Engineer: What surface of the target does the binder cover?

Analyst: A mostly helical face of an AraC/XylS-type helix-turn-helix protein from an unclassified Sphingomonas, with some adjoining loops. Every structure and outcome we discuss is a computational estimate, not a measurement.

Engineer: The target is: MCRDDAGRLEQESALADLAGVLFADQVKQSSDDTRVSSDAVARARSYIDAHFADDFGLGTLSTVSGISVFHLARSFRKAVGITPLAYRNQCRIVAARRLLLAGQPIAEVALDVGYADQSHLTRQFQRIVGVSPARYANR

The starting minibinder is: MSAFTDREIDIALDGYYGLLRGPPISDELRRIVRRAGPRRARELLRDAATEFIRQGGAKLAAPDMNEDEIREAFAEIMLFEMEAE

The two are predicted to dock like this:
Amino acid sequence: MCRDDAGRLEQESALADLAGVLFADQVKQSSDDTRVSSDAVARARSYIDAHFADDFGLGTLSTVSGISVFHLARSFRKAVGITPLAYRNQCRIVAARRLLLAGQPIAEVALDVGYADQSHLTRQFQRIVGVSPARYANR
Amino acid sequence: MSAFTDREIDIALDGYYGLLRGPPISDELRRIVRRAGPRRARELLRDAATEFIRQGGAKLAAPDMNEDEIREAFAEIMLFEMEAE
Repeated sequence: MCRDDAGRLEQESALADLAGVLFADQVKQSSDDTRVSSDAVARARSYIDAHFADDFGLGTLSTVSGISVFHLARSFRKAVGITPLAYRNQCRIVAARRLLLAGQPIAEVALDVGYADQSHLTRQFQRIVGVSPARYANR
Repeated sequence: MSAFTDREIDIALDGYYGLLRGPPISDELRRIVRRAGPRRARELLRDAATEFIRQGGAKLAAPDMNEDEIREAFAEIMLFEMEAE
């Protein structure tokens, strides 16, 4: 049993086509663009949720969302409030907090959540959490 | 005054490829953008976007956008992503 995003997106697209017969001019102008962008953002967000520790860029997110880099970047920021790569950093920091509290060494945490090195983790962690990873781990 | 070196343009161009592929934006590009200030940084990024489009970056653009819109959109995306990192 699975209500994955791909199945939902196909069903919503078919319903949008059928609904267009009733409200074609008004619904088509507004609803189609909003629905396509909303579905694409959901796919990109789901990808980030599952793969934030992997090294990917806007090209991958464009592919998985099914829209151009431009439309993805604008639509994602409009819907989520931050850029796609900033969202990935937030996911990485959430995971890093858990590993730090479990006592994992900071340098290992950095690599496990997808940062290039401890210095990169420390900069992002301080910006997002407000304290260094070392201070956080030593709560 | 308005001219950026070929090196500065190449560094910004590499930044666009980094956004697509995943590598972090280089410290050198961050220094250039910070030193230039917001107006000139946008000019640099627009100039580099011209070359990025010529190399095939336009495939990533929406078909309903003209080249000026595409250049401005690329510069905006780069600036937003640099601020987030």

How do they meet?

Analyst: The binder's first helix makes backbone hydrogen bonds with target Leu58 and Gly59. A binder loop lies against target Val69, Phe70 and His71, and the fourth helix runs from there toward target Thr83 and Leu85.

Engineer: The first round mutates the binder's glutamate 81 to lysine and glutamate 85 to serine. Glu81 hydrogen-bonds to target Thr83 and rests against it and Leu85; Glu85 has a backbone hydrogen bond to target Gln124. Does this do anything to binding?

Analyst: Yes, it is predicted to weaken it greatly, leaving no reliable pose. Losing acidic groups near target arginines may be the cause.

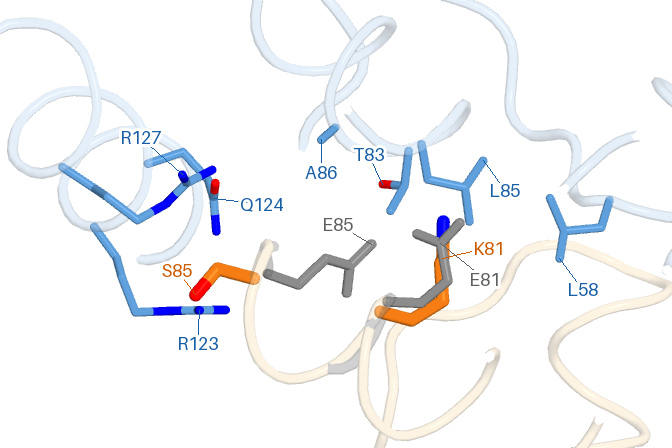
Glutamate 81 to lysine and glutamate 85 to serine on the earlier pose, near target Thr83, Leu85 and Gln124, with old side chains gray, new ones orange and target residues blue. Each close-up shows one of several predicted models, with close polar atoms joined by dashes; only those that persist from model to model count as bonds in the text.

Engineer: Would ordering proline 24 to alanine with glutamate 81 to glutamine give me a better binder? Pro24 touches target His120, and Glu81 bonds to target Thr83.

Analyst: No, a much worse one is expected, with no dependable placement. Glutamine keeps the shape but drops the charge, which may matter, though losing the rigid proline could too.

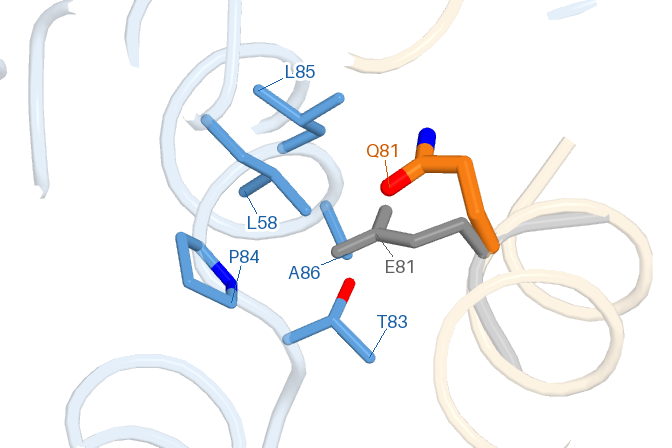
Glutamate 81 to glutamine on the earlier pose, near target Thr83 and Leu85.

Engineer: Is leucine 60 to methionine with alanine 61 to proline an improvement? Leu60 meets target Val69 through packing and backbone bonding, and Ala61 touches target Phe70.

Analyst: No, it's a large predicted step backward, and the docking becomes uncertain. Proline restricts the backbone and might distort this loop.

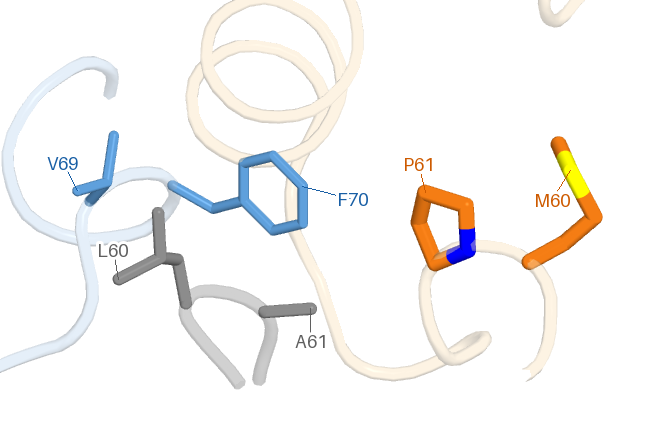
Leucine 60 to methionine and alanine 61 to proline on the earlier pose, beside target Val69 and Phe70.

Engineer: Predict the outcome of alanine 61 to arginine with phenylalanine 80 to arginine. They lie against target Phe70 and Arg77, respectively.

Analyst: Complex formation is predicted to be strongly disfavoured, with no trustworthy pose. Arg80 would put positive charge beside target Arg77, though Arg61 may contribute.

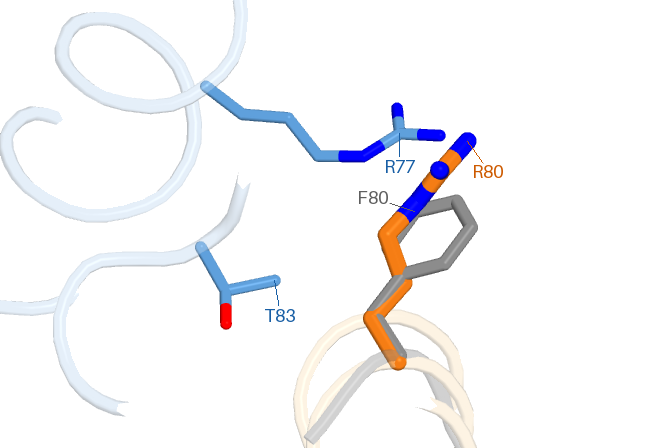
Phenylalanine 80 to arginine on the earlier pose, near target Arg77 and Thr83.

Engineer: Does aspartate 6 to proline with phenylalanine 80 to tryptophan push affinity up or down? Asp6 has no lasting contact, while Phe80 leans on target Arg77.

Analyst: Up, by prediction, so this becomes the running best. Trp80 spreads across target Ala73, Arg74 and Arg77. Binder Leu20 gains target Val69, while binder Ala84 loses its packing with target Ala86. A broad aromatic ring plausibly suits the arginines, although Pro6, away from the target, could also help.

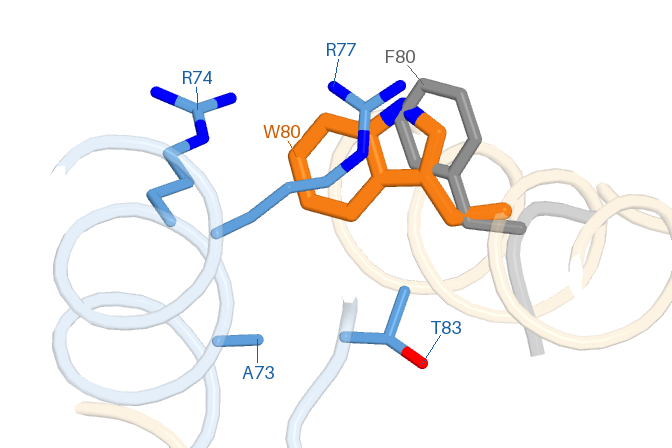
Phenylalanine 80 to tryptophan, with target Ala73, Arg74 and Arg77.

Engineer: Does glycine 22 to threonine with isoleucine 70 to proline make a weaker or stronger partner? Gly22 grazes target Asp55, Phe56, Gly57 and Arg88; binder Ile70 currently holds no consistent contact.

Analyst: Weaker, the prediction suggests. Thr22 reaches target Asp55, and neighbouring binder residues gain contacts with target Leu58 and Leu85. Those gains don't explain the decline; proline may disrupt the fourth helix, or position 22 may need glycine's flexibility.

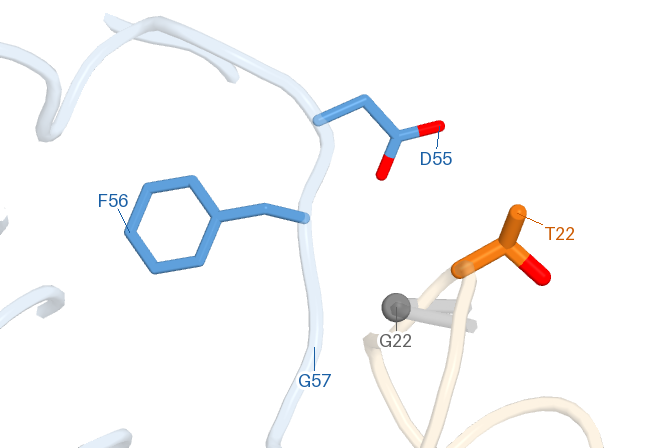
Glycine 22 to threonine, beside target Asp55, Phe56 and Gly57.

Engineer: Does glycine 22 to asparagine with glutamate 76 to methionine affect binding? Gly22 skims that same target loop, and Glu76 has no regular partner.

Analyst: Yes, modelled binding weakens sharply. Asn22 meets target Asp55, Met76 finds no partner, and the binder shifts. A side chain at 22 may crowd the loop, or the lost negative charge may count.

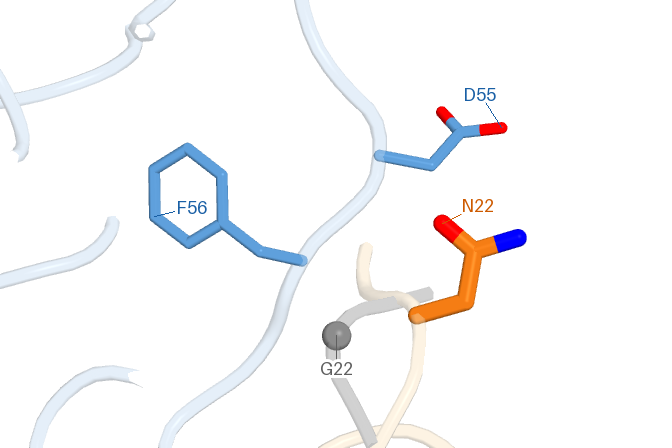
Glycine 22 to asparagine near target Asp55 and Phe56, with the old binder overlaid on the new pose.

Engineer: Would phenylalanine 74 to glutamine with alanine 84 to threonine be a better order? Phe74 has no stable contact here, and Ala84 makes a backbone hydrogen bond to target Arg127.

Analyst: No, it's predicted to be far worse, without a credible pose. Phe74 may support the binder's fold, and branched threonine is less comfortable in a helix.

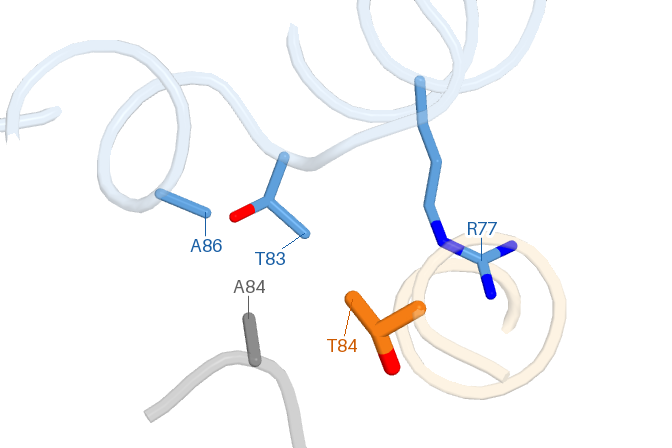
Alanine 84 to threonine on the earlier pose, near target Arg77, Thr83 and Ala86.

Engineer: Is aspartate 10 to arginine with tyrosine 16 to phenylalanine an improvement over the running best? Neither residue consistently touches the target.

Analyst: Yes, a large predicted improvement, and both mutations carry forward. Phe16 and binder Phe52 now press against target Phe70, while binder Asp64 hydrogen-bonds to target His71 and binder Met65 rests against it. Removing the hydroxyl probably lets a nonpolar pocket close around Phe70. Arg10 stays off the target, but its share can't be separated.

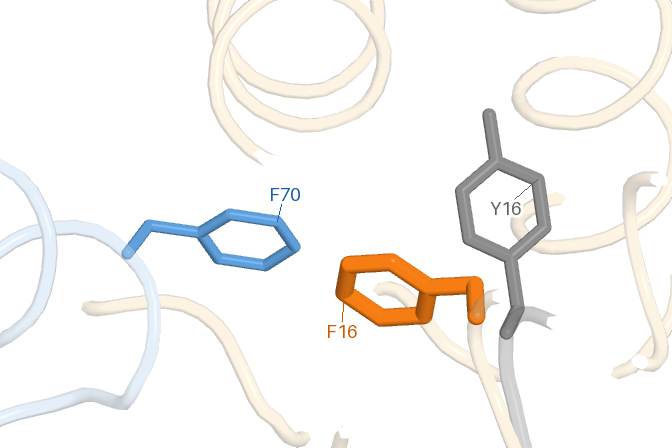
Tyrosine 16 to phenylalanine, beside target Phe70.

Engineer: What would alanine 36 to leucine with alanine 62 to aspartate do to complex formation? Ala36 has no firm contact, and Ala62 touches target His71.

Analyst: They're predicted to leave it about unaffected, so neither is kept. Leu36 remains unengaged. Asp62 adds a hydrogen bond to His71, but binder Asp64 and Met65 let go of that histidine, apparently an even trade.

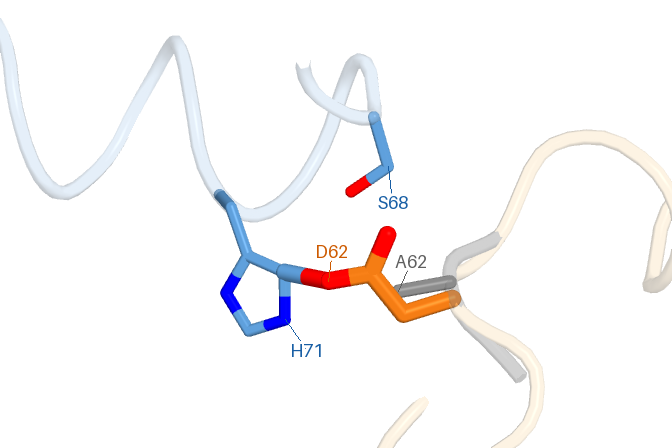
Alanine 62 to aspartate, near target Ser68 and His71.

Engineer: I'd welcome your opinion on which way methionine 65 to isoleucine with alanine 84 to glycine moves affinity. Met65 covers target Phe70 and His71; Ala84 brushes target Thr83 and Ala86.

Analyst: Down, as computed. The pose shifts, and Ile65 only grazes Phe70. Gly84 makes backbone hydrogen bonds to target Asn89 and Arg127, and binder Glu85 to target Gln124, but these seemingly can't replace methionine's long, flexible reach.

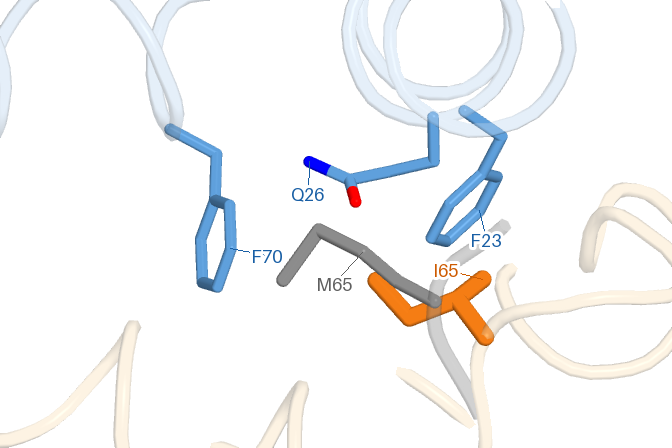
Methionine 65 to isoleucine near target Phe23, Gln26 and Phe70, with the old binder overlaid on the new pose.

Engineer: Is leucine 20 to lysine with alanine 61 to arginine a weaker or stronger partner? Leu20 bonds to target Gly59's backbone and touches target Val69; Ala61 meets target Phe70.

Analyst: Much weaker, it appears from the prediction. The binder docks differently, with Arg61 still on Phe70 but Lys20 disengaged. Charged side chains probably suit this nonpolar patch poorly.

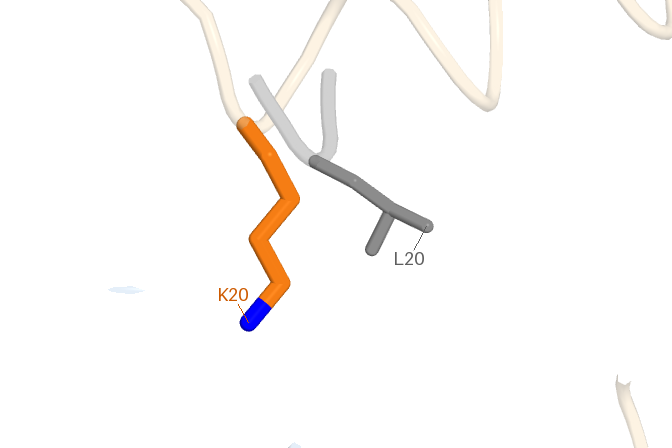
Leucine 20 to lysine, with the old binder overlaid on the new pose and no target residue near enough to draw.

Engineer: Does leucine 19 to isoleucine with tryptophan 80 to valine change binding at all? Leu19 bonds to target Leu58's backbone, and Trp80 now covers target Arg74, Arg77 and Thr83.

Analyst: Yes, it's expected to weaken it. Ile19 keeps the bond and adds packing, but Val80 misses Arg74, and binder Glu76 loses the salt bridge it makes to that arginine in the running best. Valine is probably too small.

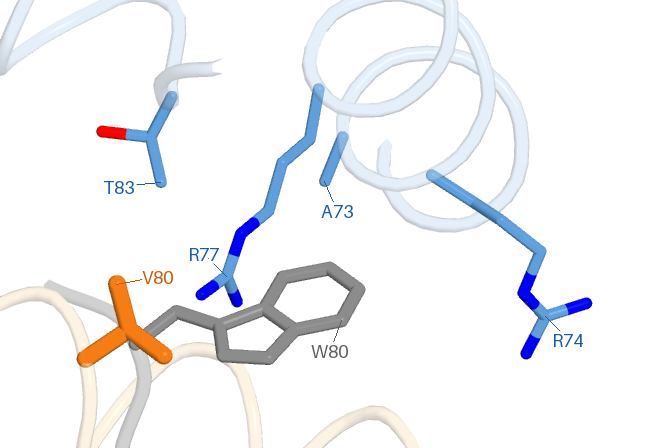
Tryptophan 80 to valine, with target Arg74, Arg77 and Thr83.

Engineer: Would ordering glycine 22 to lysine with glutamate 76 to arginine get me a better binder? Gly22 skims the target's Asp55 loop, and Glu76 pairs with target Arg74.

Analyst: No, a far worse one in the model, with no convincing pose. Arg76 would replace attraction with repulsion, and lysine may crowd the loop.

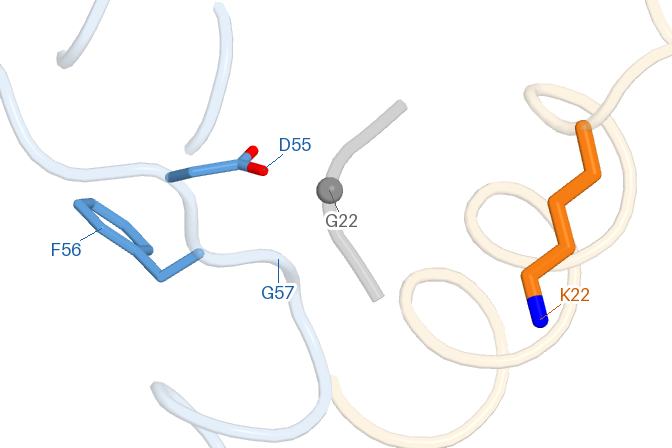
Glycine 22 to lysine on the earlier pose, beside target Asp55, Phe56 and Gly57.

Engineer: Does arginine 21 to glutamine with glycine 22 to histidine improve on the running best? Both lightly touch target Phe56 and Gly57.

Analyst: No, it's a major predicted setback, and no pose is dependable. Every replacement of Gly22 so far accompanies a decline, suggesting glycine's size or flexibility matters, though each has a companion mutation.

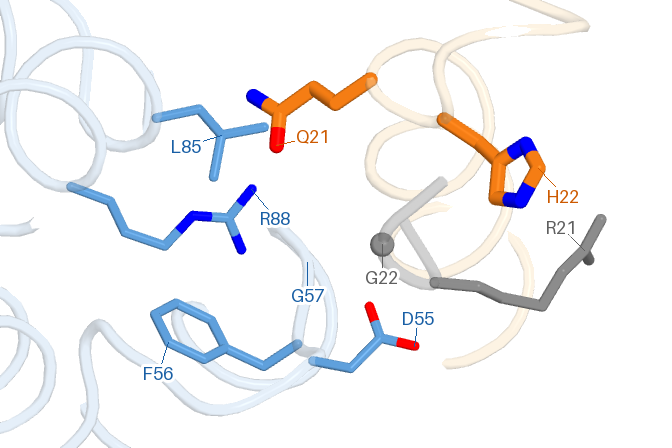
Arginine 21 to glutamine and glycine 22 to histidine on the earlier pose, near target Asp55, Phe56 and Gly57.

Engineer: Predict the outcome of leucine 60 to methionine with alanine 61 to glycine. Leu60 now only brushes target Ser68, Val69 and Phe70, while Ala61 rests on Phe70.

Analyst: Complex formation is predicted to be essentially unchanged, so the running best stays. Met60 keeps those light contacts, and Gly61 grazes Ser68 and Phe70. Tolerance of methionine here points to proline as the third round's problem, although the background differs.

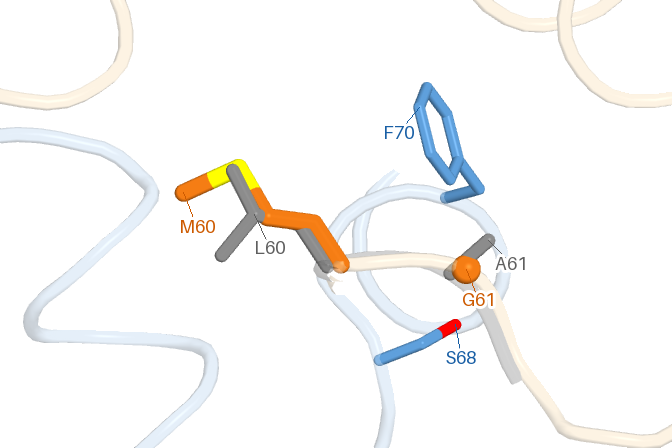
Leucine 60 to methionine and alanine 61 to glycine, near target Ser68 and Phe70.

Engineer: Does glutamate 81 to isoleucine with glutamate 85 to tryptophan send affinity up or down? Glu81 bonds to target Thr83, and Glu85 now has a backbone bond to target Arg127.

Analyst: Far down, by prediction, with no reliable docking. Isoleucine cannot make Glu81's side-chain hydrogen bond, and both acidic side chains are lost near a basic surface, which may explain it.

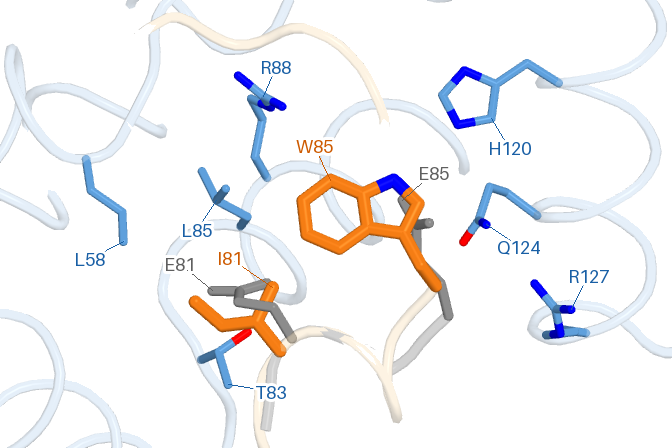
Glutamate 81 to isoleucine and glutamate 85 to tryptophan on the earlier pose, near target Thr83, Leu85 and Arg127.

Engineer: Is phenylalanine 74 to isoleucine with isoleucine 77 to aspartate weaker or stronger? Phe74 grazes target Phe70, and Ile77 sits against target Phe70 and Ala73.

Analyst: Much weaker, as modelled. Ile74 reaches Phe70, binder Leu19 gains packing with target Leu58, and Asp77 forms a salt bridge with target Arg77. But Ile77's nonpolar contacts vanish, binder Met65 leaves target His71, and binder Trp80 leaves target Arg74. The salt bridge probably can't repay that lost packing.

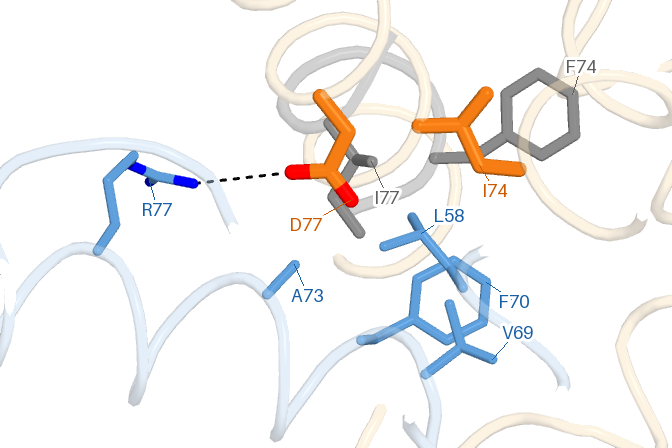
Isoleucine 77 to aspartate and phenylalanine 74 to isoleucine, near target Phe70, Ala73 and Arg77.

Engineer: Which design is best overall?

Analyst: The ninth round's, carrying aspartate 6 to proline, aspartate 10 to arginine, tyrosine 16 to phenylalanine and phenylalanine 80 to tryptophan. It is predicted to bind far better than the start, with a confidently modelled interface.

Its sequence is: MSAFTPREIRIALDGFYGLLRGPPISDELRRIVRRAGPRRARELLRDAATEFIRQGGAKLAAPDMNEDEIREAFAEIMLWEMEAE

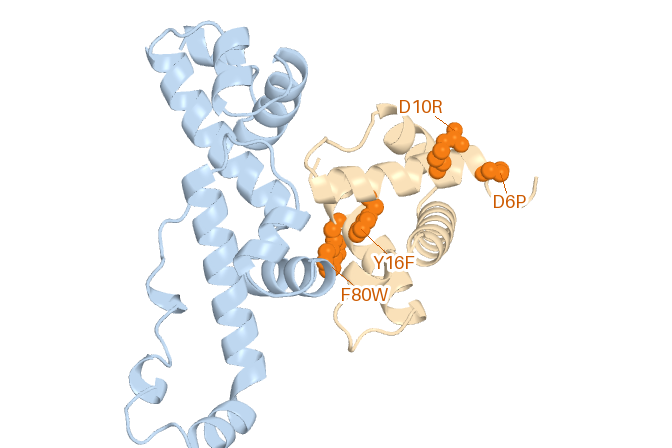
The final complex, with the target pale blue, the binder pale orange and side chains that differ from the start as orange spheres.

Engineer: So what does this target want from a binder?

Analyst: The predictions favor a nonpolar pocket around target Phe70, built from binder Phe16, Phe52, Ala61, Met65, Ile70, Ala73 and Ile77, with binder Asp64 hydrogen-bonding to neighbouring target His71. They favor a large aromatic at binder position 80 against target Arg74 and Arg77, flanked by Glu76 for a salt bridge to Arg74 and Glu81 for a hydrogen bond to target Thr83. Binder Leu19 and Leu20 hold the backbone of target Leu58 and Gly59, and Gly22 seems best kept.

They disfavor charges in the nonpolar patch, positive groups facing the target's arginines, and proline at binder positions 61 or 70. Since the mutations come in pairs, these individual preferences remain inferences.